# Reshaping a nanobody against a Nitrosotenuis Fido domain protein

The target is a Fido domain-containing protein from Nitrosotenuis, and the sequence shown may be just one domain of it.

Target: MQEIRYIDRQRIIDINKKIIRLWNARHTDRLESVNVGTDRIDGVLQIVVSAGNDLPFENMIIEKAAYLVGGLAWAQAFSGGNKRTAVLSCSLFLSQNGHRLNIPDDENPQLRQLLYDIQEERSEINRQIIEKIILYITKHISVV

The site comprises a loop (Asp54 to Pro56) and two helical stretches (Glu58 to Glu63, Arg127 to Lys139), which mix charged and hydrophobic side chains. The binder is a nanobody, numbered sequentially rather than by an antibody scheme.

Starting design: EVQLVESGGGLVQAGGSLRLSCVASGIDVSTNILAWYRQPPGNERDWVATIYRGATDYADSVKGRFTVSRDNAKNTLYLQMNSLEPEDTATYYCWDKAYKIWGQGTLVTVSS

Predicted complex (target, then binder):
């Protein structure tokens, strides 16, 4: 029996800290601080745990990954690096569950545009955009 | 048992249209990630289109000419192919992501 390996809040925070550290190393005159809305992260993680549990395992993993990347971009729990944190967290989640997401981090305009689009609706996560992210992940995923 | 069965292939002249069908059993087309692929003669299988619930995605070579859809009551996936070109000649397959199951394929030949 295969169990889902979830990413926890602290791992997501650590990913963001690394992104901010890299930003600060390149922009010493415009330093960013790490500011964390932990309630927002926890909200996204609850959605991820609930997502796709009635689907076949492969589809469940992709559904959860889409809500992780889309949800973190949407929630904007950090002062900066929200989209990059979302993408790296999604890649790690997929890797922990036997899959590789085959994209450059900041160089894929299709995924970047989807993450911009999901941020437009502030009252809830847009399900139609999540479905587009699911198709994106499906196109760019391989089994490890 | 999961099974996918394609039909609707045939010979058509360039500029023509065909509709392919993929009847599914053992899976639910309304909730599964389903795709069309094609294999031109002597070549590898190429991705054509994917559908999941309300979302669709297409290969650049077929955008605007091909439309994937489904009929949930008949548990059937469709590929509407318009403005066919000789380069569209291939065996067309439907595919289910979760079960990694292919249909037998249906041959489409587009003549000039």
């Amino acid at each position: 029996m295969q169990e889902i390996r979830y990413i926890d809040r602290q791992r997501i925070i650590d990913i963001n800290k690394k992104i901010i550290r890299l930003w600060n190393a390149r922009h010493t005159d415009r330093l960013e601080s790490v500011n964390v809305g932990t309630d927002r992260i926890d909200g996204v993680l609850q959605i991820v745990v609930s997502a796709g549990n009635d689907l076949p395992f492969e589809n469940m993993i992709i559904e959860k990954a889409a809500y992780l990347v889309g949800g973190l971009a949407w929630a904007q729990a950090f002062s900066g690096g929200n989209k990059r944190t979302a993408v790296l967290s999604c890649s790690l989640f997929l890797s922990q569950n036997g899959h590789r997401l085959n994209i450059p981090d900041d160089e894929n305009p299709q995924l970047r545009q989807l993450l911009y689009d999901i941020q437009e609706e502030r009252s809830e996560i847009n399900r139609q955009i999540i479905e587009k992210i699911i198709l994106y992940i499906t196109k760019h995923i391989s089994v490890v | 048992e999961v099974q996918l069965v394609e039909s609707g292939g045939g010979l058509v002249q360039a500029g023509g249209s065909l509709r392919l069908s993929c009847v599914a059993s053992g899976i639910d087309v309304s909730t599964n990630i389903l795709a069309w692929y094609r294999q031109p003669p002597g070549n590898e299988r190429d991705w054509v289109a994917t559908i999941y619930r309300g979302a669709t995605d297409y290969a650049d070579s077929v955008k605007g000419r091909f439309t994937v859809s489904r009929d949930n009551a008949k548990n059937t996936l469709y590929l509407q192919m318009n403005s066919l070109e000789p380069e569209d000649t291939a065996t067309y397959y439907c595919w289910d992501k979760a079960y990694k199951i292919w249909g037998q394929g249906t041959l489409v030949t587009v003549s000039s």

Every structure and binding change here is a computational prediction, not an observation. Each step mutates the best design so far and is compared with it.

## Step 1: Thr31Ser/Tyr52Met/Asp57Tyr

The predicted effect is strongly negative. Originally, CDR1's Thr31 grazes the target, while in CDR2, Tyr52 hydrogen-bonds to target Glu63 and packs against Ile134 and Leu135, and Asp57 forms a salt bridge with target Lys139. The variant has no reliable pose, so the damage cannot be traced to one mutation.

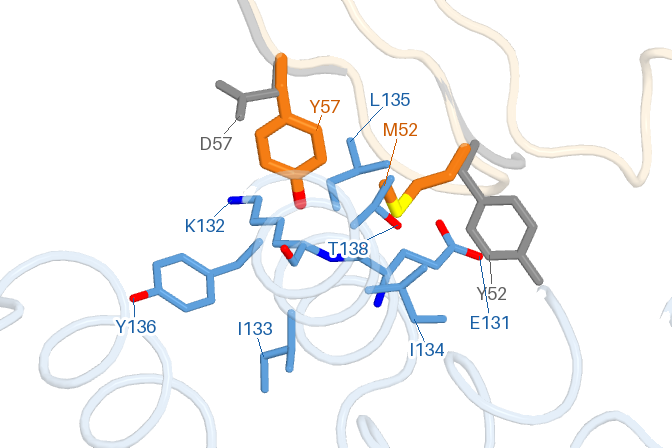
Tyr52Met and Asp57Tyr laid onto the earlier pose near target Ile134 and Leu135, with old side chains gray, new ones orange and target residues blue. The close-ups each come from a single predicted structure, whose polar contacts are dashed; the text follows the consensus of the predictions, so the two can differ.

## Step 2: Asn32Asp/Asp57Gly

This pair is predicted to be very harmful. CDR1 position 32 stays at the margin of the interface, but Gly57 gives up the salt bridge to target Lys139 and most contact with Leu135. That loss is a plausible cause, although the new charge at 32 may contribute.

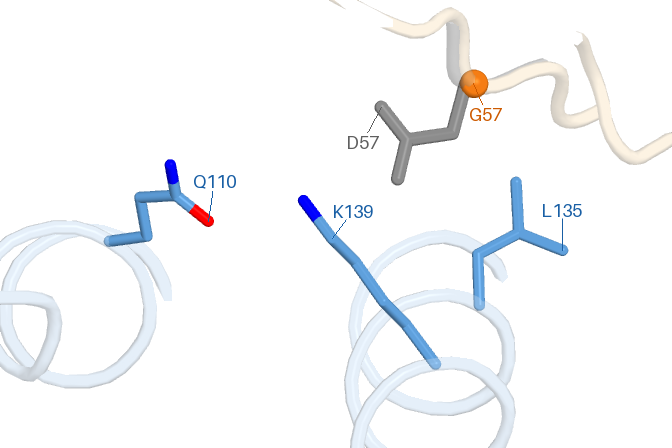
Asp57Gly with target Leu135 and Lys139.

## Step 3: Tyr52Phe/Thr56Ala

These mutations are predicted to be harmless, but bring no gain, so the starting design stays. Without a hydroxyl, Phe52 loses the hydrogen bond to target Glu63 and packs against target Leu55 and Ile134. The binder's Arg53 pairs with Glu63 instead, perhaps compensating. CDR2 position 56 only brushes target Leu135 either way.

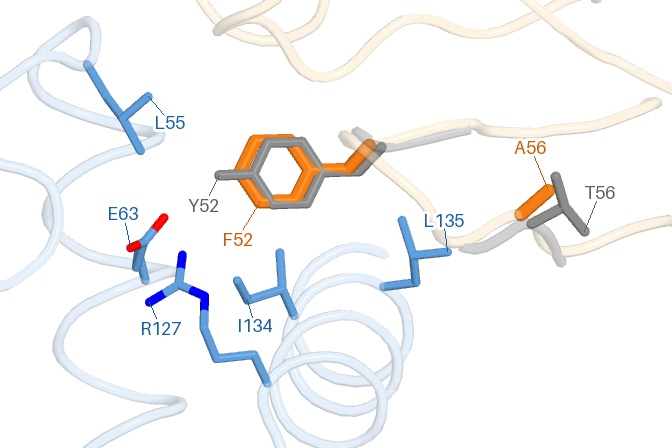
Tyr52Phe and Thr56Ala with target Leu55, Glu63, Ile134 and Leu135.

## Step 4: Thr56Ile/Ala98Met

Here the predicted effect is negative. Ile56 remains peripheral. In CDR3, Met98 keeps alanine's contact with target Pro56 and adds Asn59, but the binder's Ile33, Lys97 and Tyr99 all lose packing. The longer side chain may displace its neighbors.

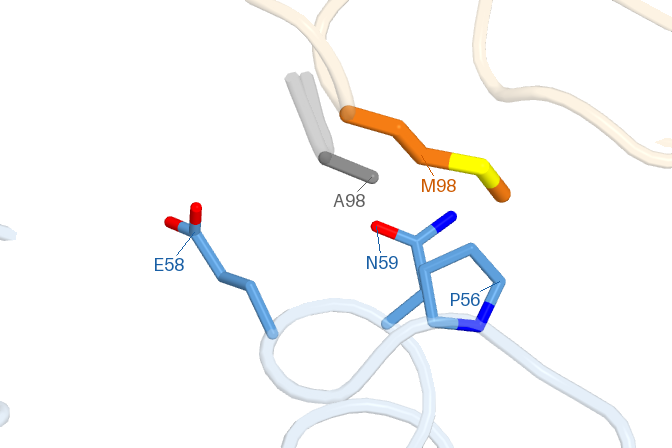
Ala98Met with target Pro56, Glu58 and Asn59.

## Step 5: Tyr52Pro/Gly54Thr/Asp57Ala

This CDR2 trio is predicted to be severely harmful, and no dependable pose emerges. It removes the ring at 52 and the charge at 57, and replaces a glycine whose backbone bonds to target Glu131. Proline and branched threonine also restrict the backbone, so several causes are possible.

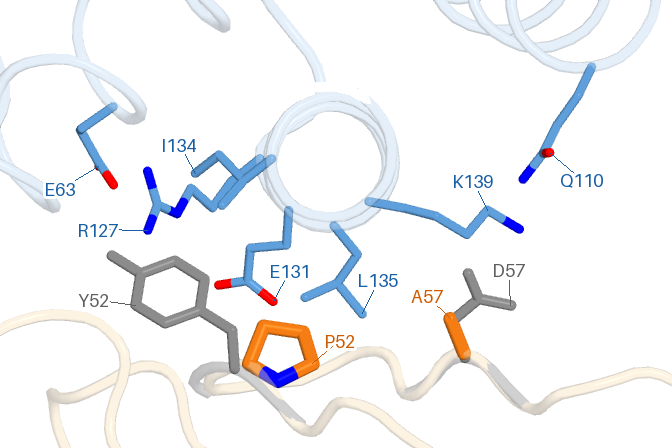
Tyr52Pro and Asp57Ala laid onto the earlier pose near target Glu63, Ile134, Leu135 and Lys139.

## Step 6: Thr50Arg/Arg53Asn/Ala55Ser

The predicted effect is sharply negative, and the pose is uncertain. In CDR2, Thr50 and Ala55 originally pack against target Leu135, which may suit a long, charged arginine or a polar serine poorly. Any relief from removing Arg53's charge near target Arg127 does not rescue the combination.

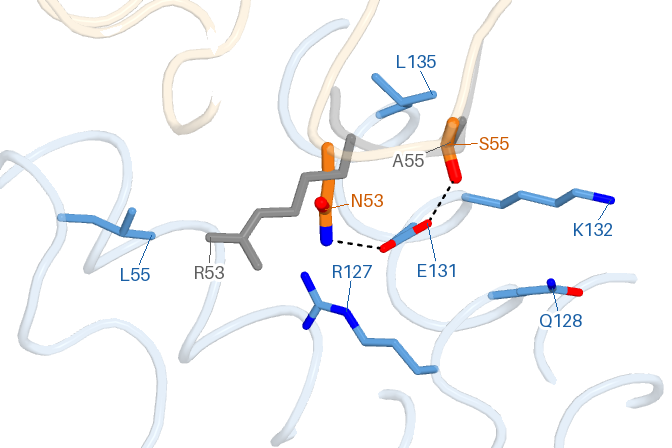
Ala55Ser and Arg53Asn with target Arg127, Glu131, Lys132 and Leu135.

## Step 7: Thr31Arg/Tyr52Phe/Gly54Ser

Together these are predicted to be helpful, and the variant becomes the best design so far. Arg31 reaches further than threonine, hydrogen-bonding to the backbone of target Asp54, packing on Leu55 and bonding to Asn59 through its own backbone. Ser54 keeps the backbone bond to target Glu131 and adds another with its hydroxyl.

Phe52 rests on target Ile134, and the binder's Arg53 again takes over Glu63. Since Phe52 accompanied no gain in step 3, the new polar contacts are the likelier explanation.

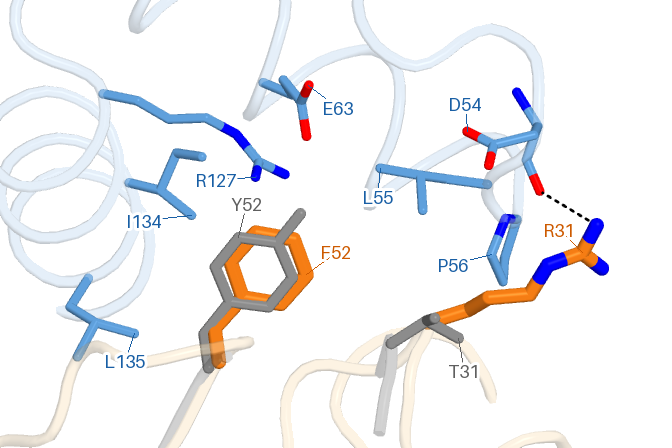
Tyr52Phe and Thr31Arg with target Asp54, Leu55, Glu63 and Ile134.

## Step 8: Phe52Trp/Ser54Arg

The pair is predicted to be harmful. Trp52 spreads beyond target Ile134 onto Leu55, Glu131 and Leu135, but wider contact need not mean a better fit. Arg54 loses serine's side-chain bond to target Glu131 and forms no salt bridge in return.

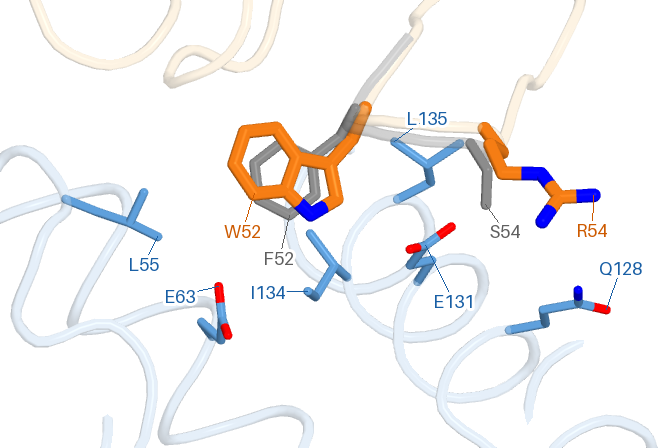
Phe52Trp and Ser54Arg with target Leu55, Glu131, Ile134 and Leu135.

## Step 9: Thr56Val/Lys97Asn

The predicted effect is positive, and both mutations are carried forward. In CDR3, Asn97 trades lysine's salt bridge with target Glu58 for a hydrogen bond to Asn59, still packing on Thr138. Val56 hardly reaches the target.

Elsewhere, the binder's Ile33 gains target Ile134, and Thr50 and Asp57 settle against Leu135, although Arg31 loses some contacts. Closer seating on this hydrophobic patch may explain the gain.

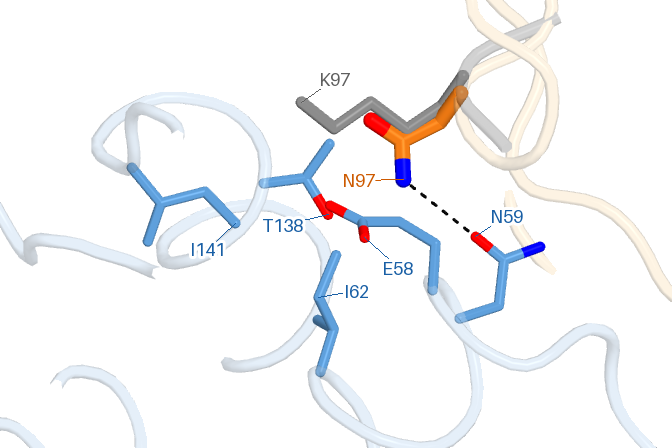
Lys97Asn with target Glu58, Asn59 and Thr138.

## Step 10: Arg31Gln/Phe52Tyr

The predicted effect is neutral, so the best design so far is unchanged. Gln31 abandons arginine's salt bridge and hydrogen bond with target Asp54, while Tyr52 restores the bond to target Glu63. Losses and gains may cancel.

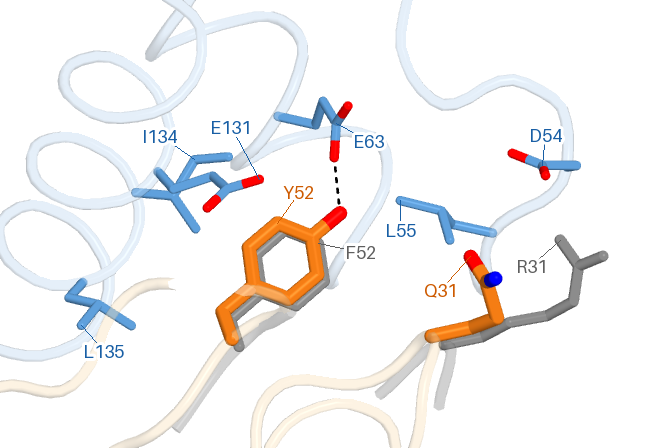
Phe52Tyr and Arg31Gln with target Asp54, Glu63 and Ile134.

## Step 11: Thr50Val/Asn97His

These substitutions are predicted to be harmless, without earning a place. Valine, shaped like threonine, keeps target Leu135 and adds Lys139. His97 exchanges the hydrogen bond to target Asn59 for packing on Ile62, apparently a fair trade in this pairing.

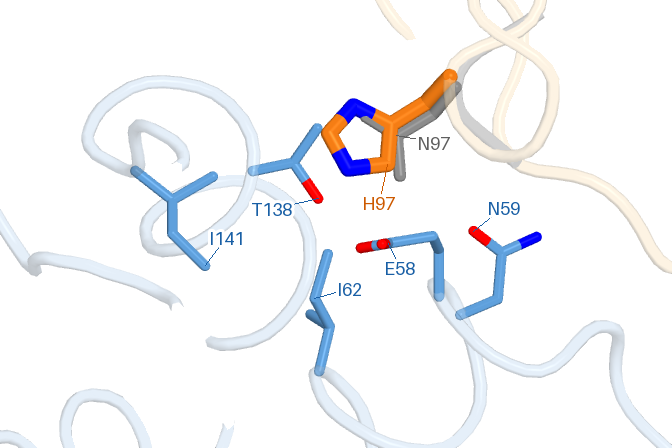
Asn97His with target Asn59, Ile62 and Thr138.

## Step 12: Arg31Leu/Arg53His/Asn97Ile

A large negative effect is predicted. The three positions lose their polar links to target Asp54, Glu63 and Asn59, respectively, leaving only packing, and the binder's Ile33 slips off target Ile134. Steps 10 and 11 tolerate losing one of these side chains' links, so the damage may be cumulative.

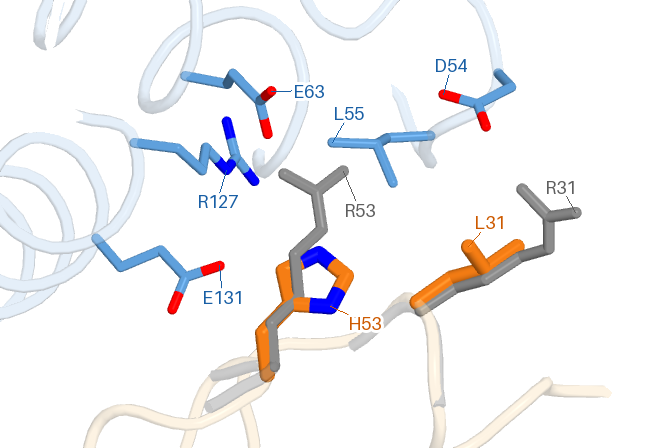
Arg31Leu and Arg53His with target Asp54, Leu55, Glu63 and Glu131.

## Step 13: Arg31Glu/Asn32Leu/Ala55Gln

This set is predicted to be harmful. Glu31 puts a negative charge beside target Asp54, and the binder's Arg53 leaves target Glu63 and lies near Arg127. These two like-charge pairings probably outweigh Leu32's new packing on target Pro56 and Gln55's hydrogen bond to target Gln128.

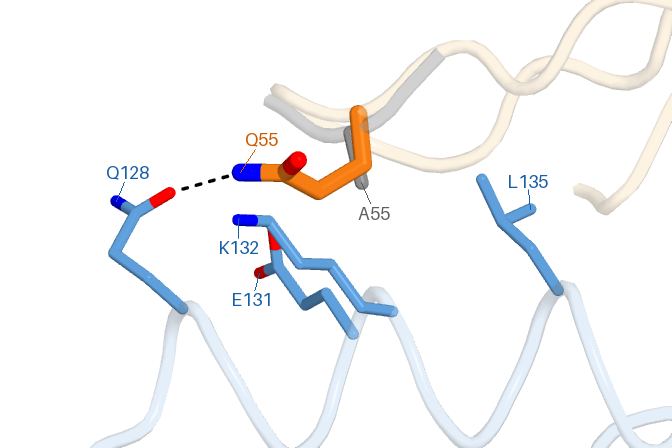
Ala55Gln with target Gln128, Glu131, Lys132 and Leu135.

## Step 14: Arg31Tyr/Ile33Leu/Ser54His

The predicted effect is roughly nil, and the variant is set aside. Tyr31 and His54 lose their predecessors' bonds to target Asp54 and Glu131. In CDR1, Leu33 shifts from target Asn59, Ile62 and Ile134 to Thr138. The binder's Asn32 and Phe52 gain contacts with target Asn59, but this hardly explains why so many losses are tolerated.

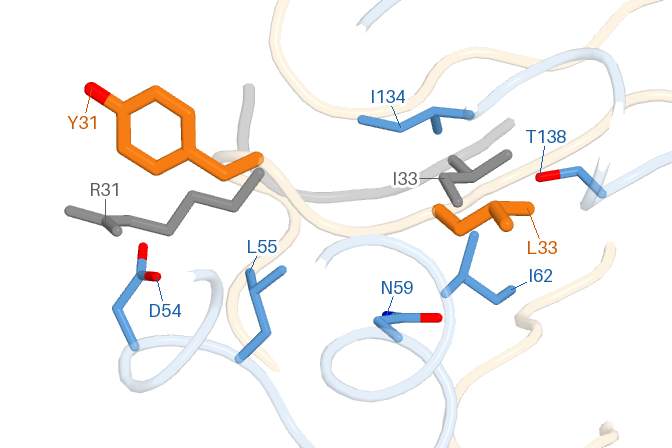
Ile33Leu and Arg31Tyr with target Asp54, Asn59, Ile134 and Thr138.

## Step 15: Asn32Ala/Arg53Gly

Trimming these side chains is predicted to be helpful, and both mutations are kept. Ala32 loses asparagine's faint contacts, and Gly53 surrenders the salt bridge to target Glu63. Phe52, however, now covers target Glu131 and Leu135 as well as Ile134.

Glycine may let CDR2 seat the ring better, though neither mutation is tested alone. Asparagine and histidine at 53 belong to much poorer variants, so simply removing the charge is no guarantee.

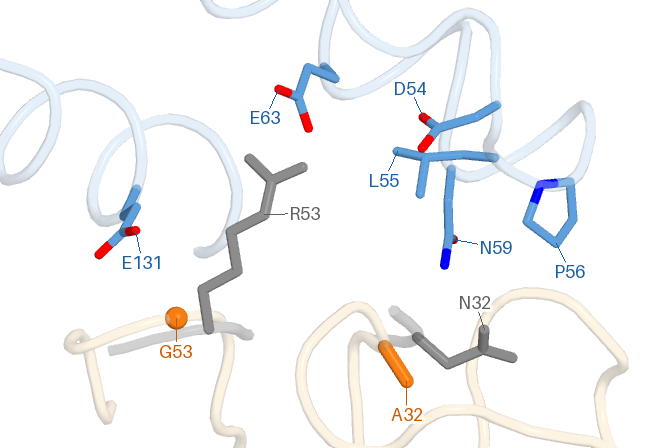
Arg53Gly and Asn32Ala with target Pro56, Asn59, Glu63 and Glu131.

## Step 16: Asp28Ser/Phe52Tyr/Lys100Asn

This combination is predicted to be harmless but no better, and is not adopted. CDR1 position 28 has no lasting target contact before or after. Tyr52 regains target Glu63 but loses Leu135. In CDR3, Asn100 drops the salt bridge to target Glu58, perhaps offset by the binder's Trp95 meeting target Thr138 and Ala98's backbone bonding to target Asn59.

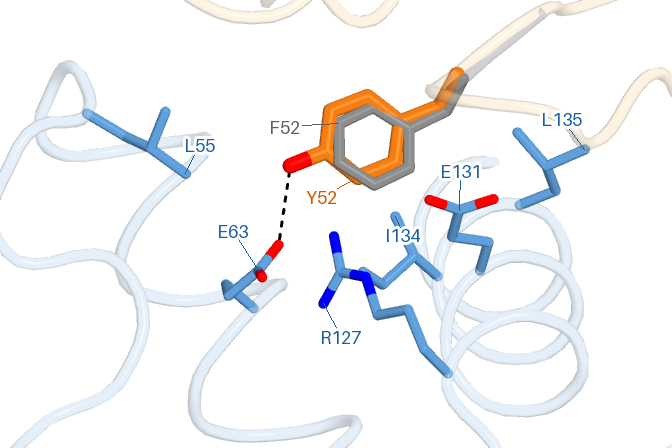
Phe52Tyr with target Glu63, Glu131, Ile134 and Leu135.

## What the predictions favor

The best design overall comes from step 15 and carries Thr31Arg/Asn32Ala/Tyr52Phe/Arg53Gly/Gly54Ser/Thr56Val/Lys97Asn. It is predicted to be far better than the start, with a confidently modelled interface.

Final design: EVQLVESGGGLVQAGGSLRLSCVASGIDVSRAILAWYRQPPGNERDWVATIFGSAVDYADSVKGRFTVSRDNAKNTLYLQMNSLEPEDTATYYCWDNAYKIWGQGTLVTVSS

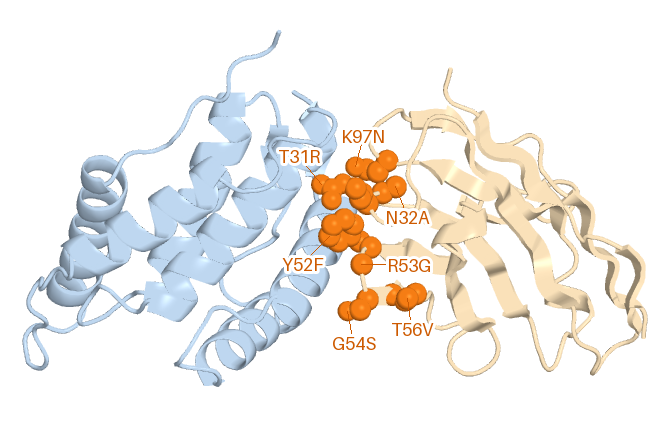
The whole final complex, with the target pale blue, the binder pale orange and side chains that differ from the start as orange spheres.

The predictions favor covering target Ile134 and Leu135 with the binder's Ile33, Thr50, Phe52 and Ala55. Position 52 suits phenylalanine or tyrosine, and 50 suits compact threonine or valine. Nearby, the binder's Ala98 and Tyr99 pack on target Pro56, and framework Trp47 on target Lys139.

Around this core, they favor matched polar partners: Arg31 for target Asp54, Ser54 for target Glu131, Asn97 for target Asn59 and Lys100 for target Glu58. Each can be replaced without clear loss in some combination. Asp57, paired with target Lys139, looks less negotiable: every variant lacking it fares far worse, though always with other mutations present. Small residues at 32 and 53 do well together.

Because mutations come in groups, the warnings are inferences too. The predictions argue against an acid facing target Asp54, bulky residues at binder positions 50 and 98, losing the ring at 52, and stripping several polar links at once.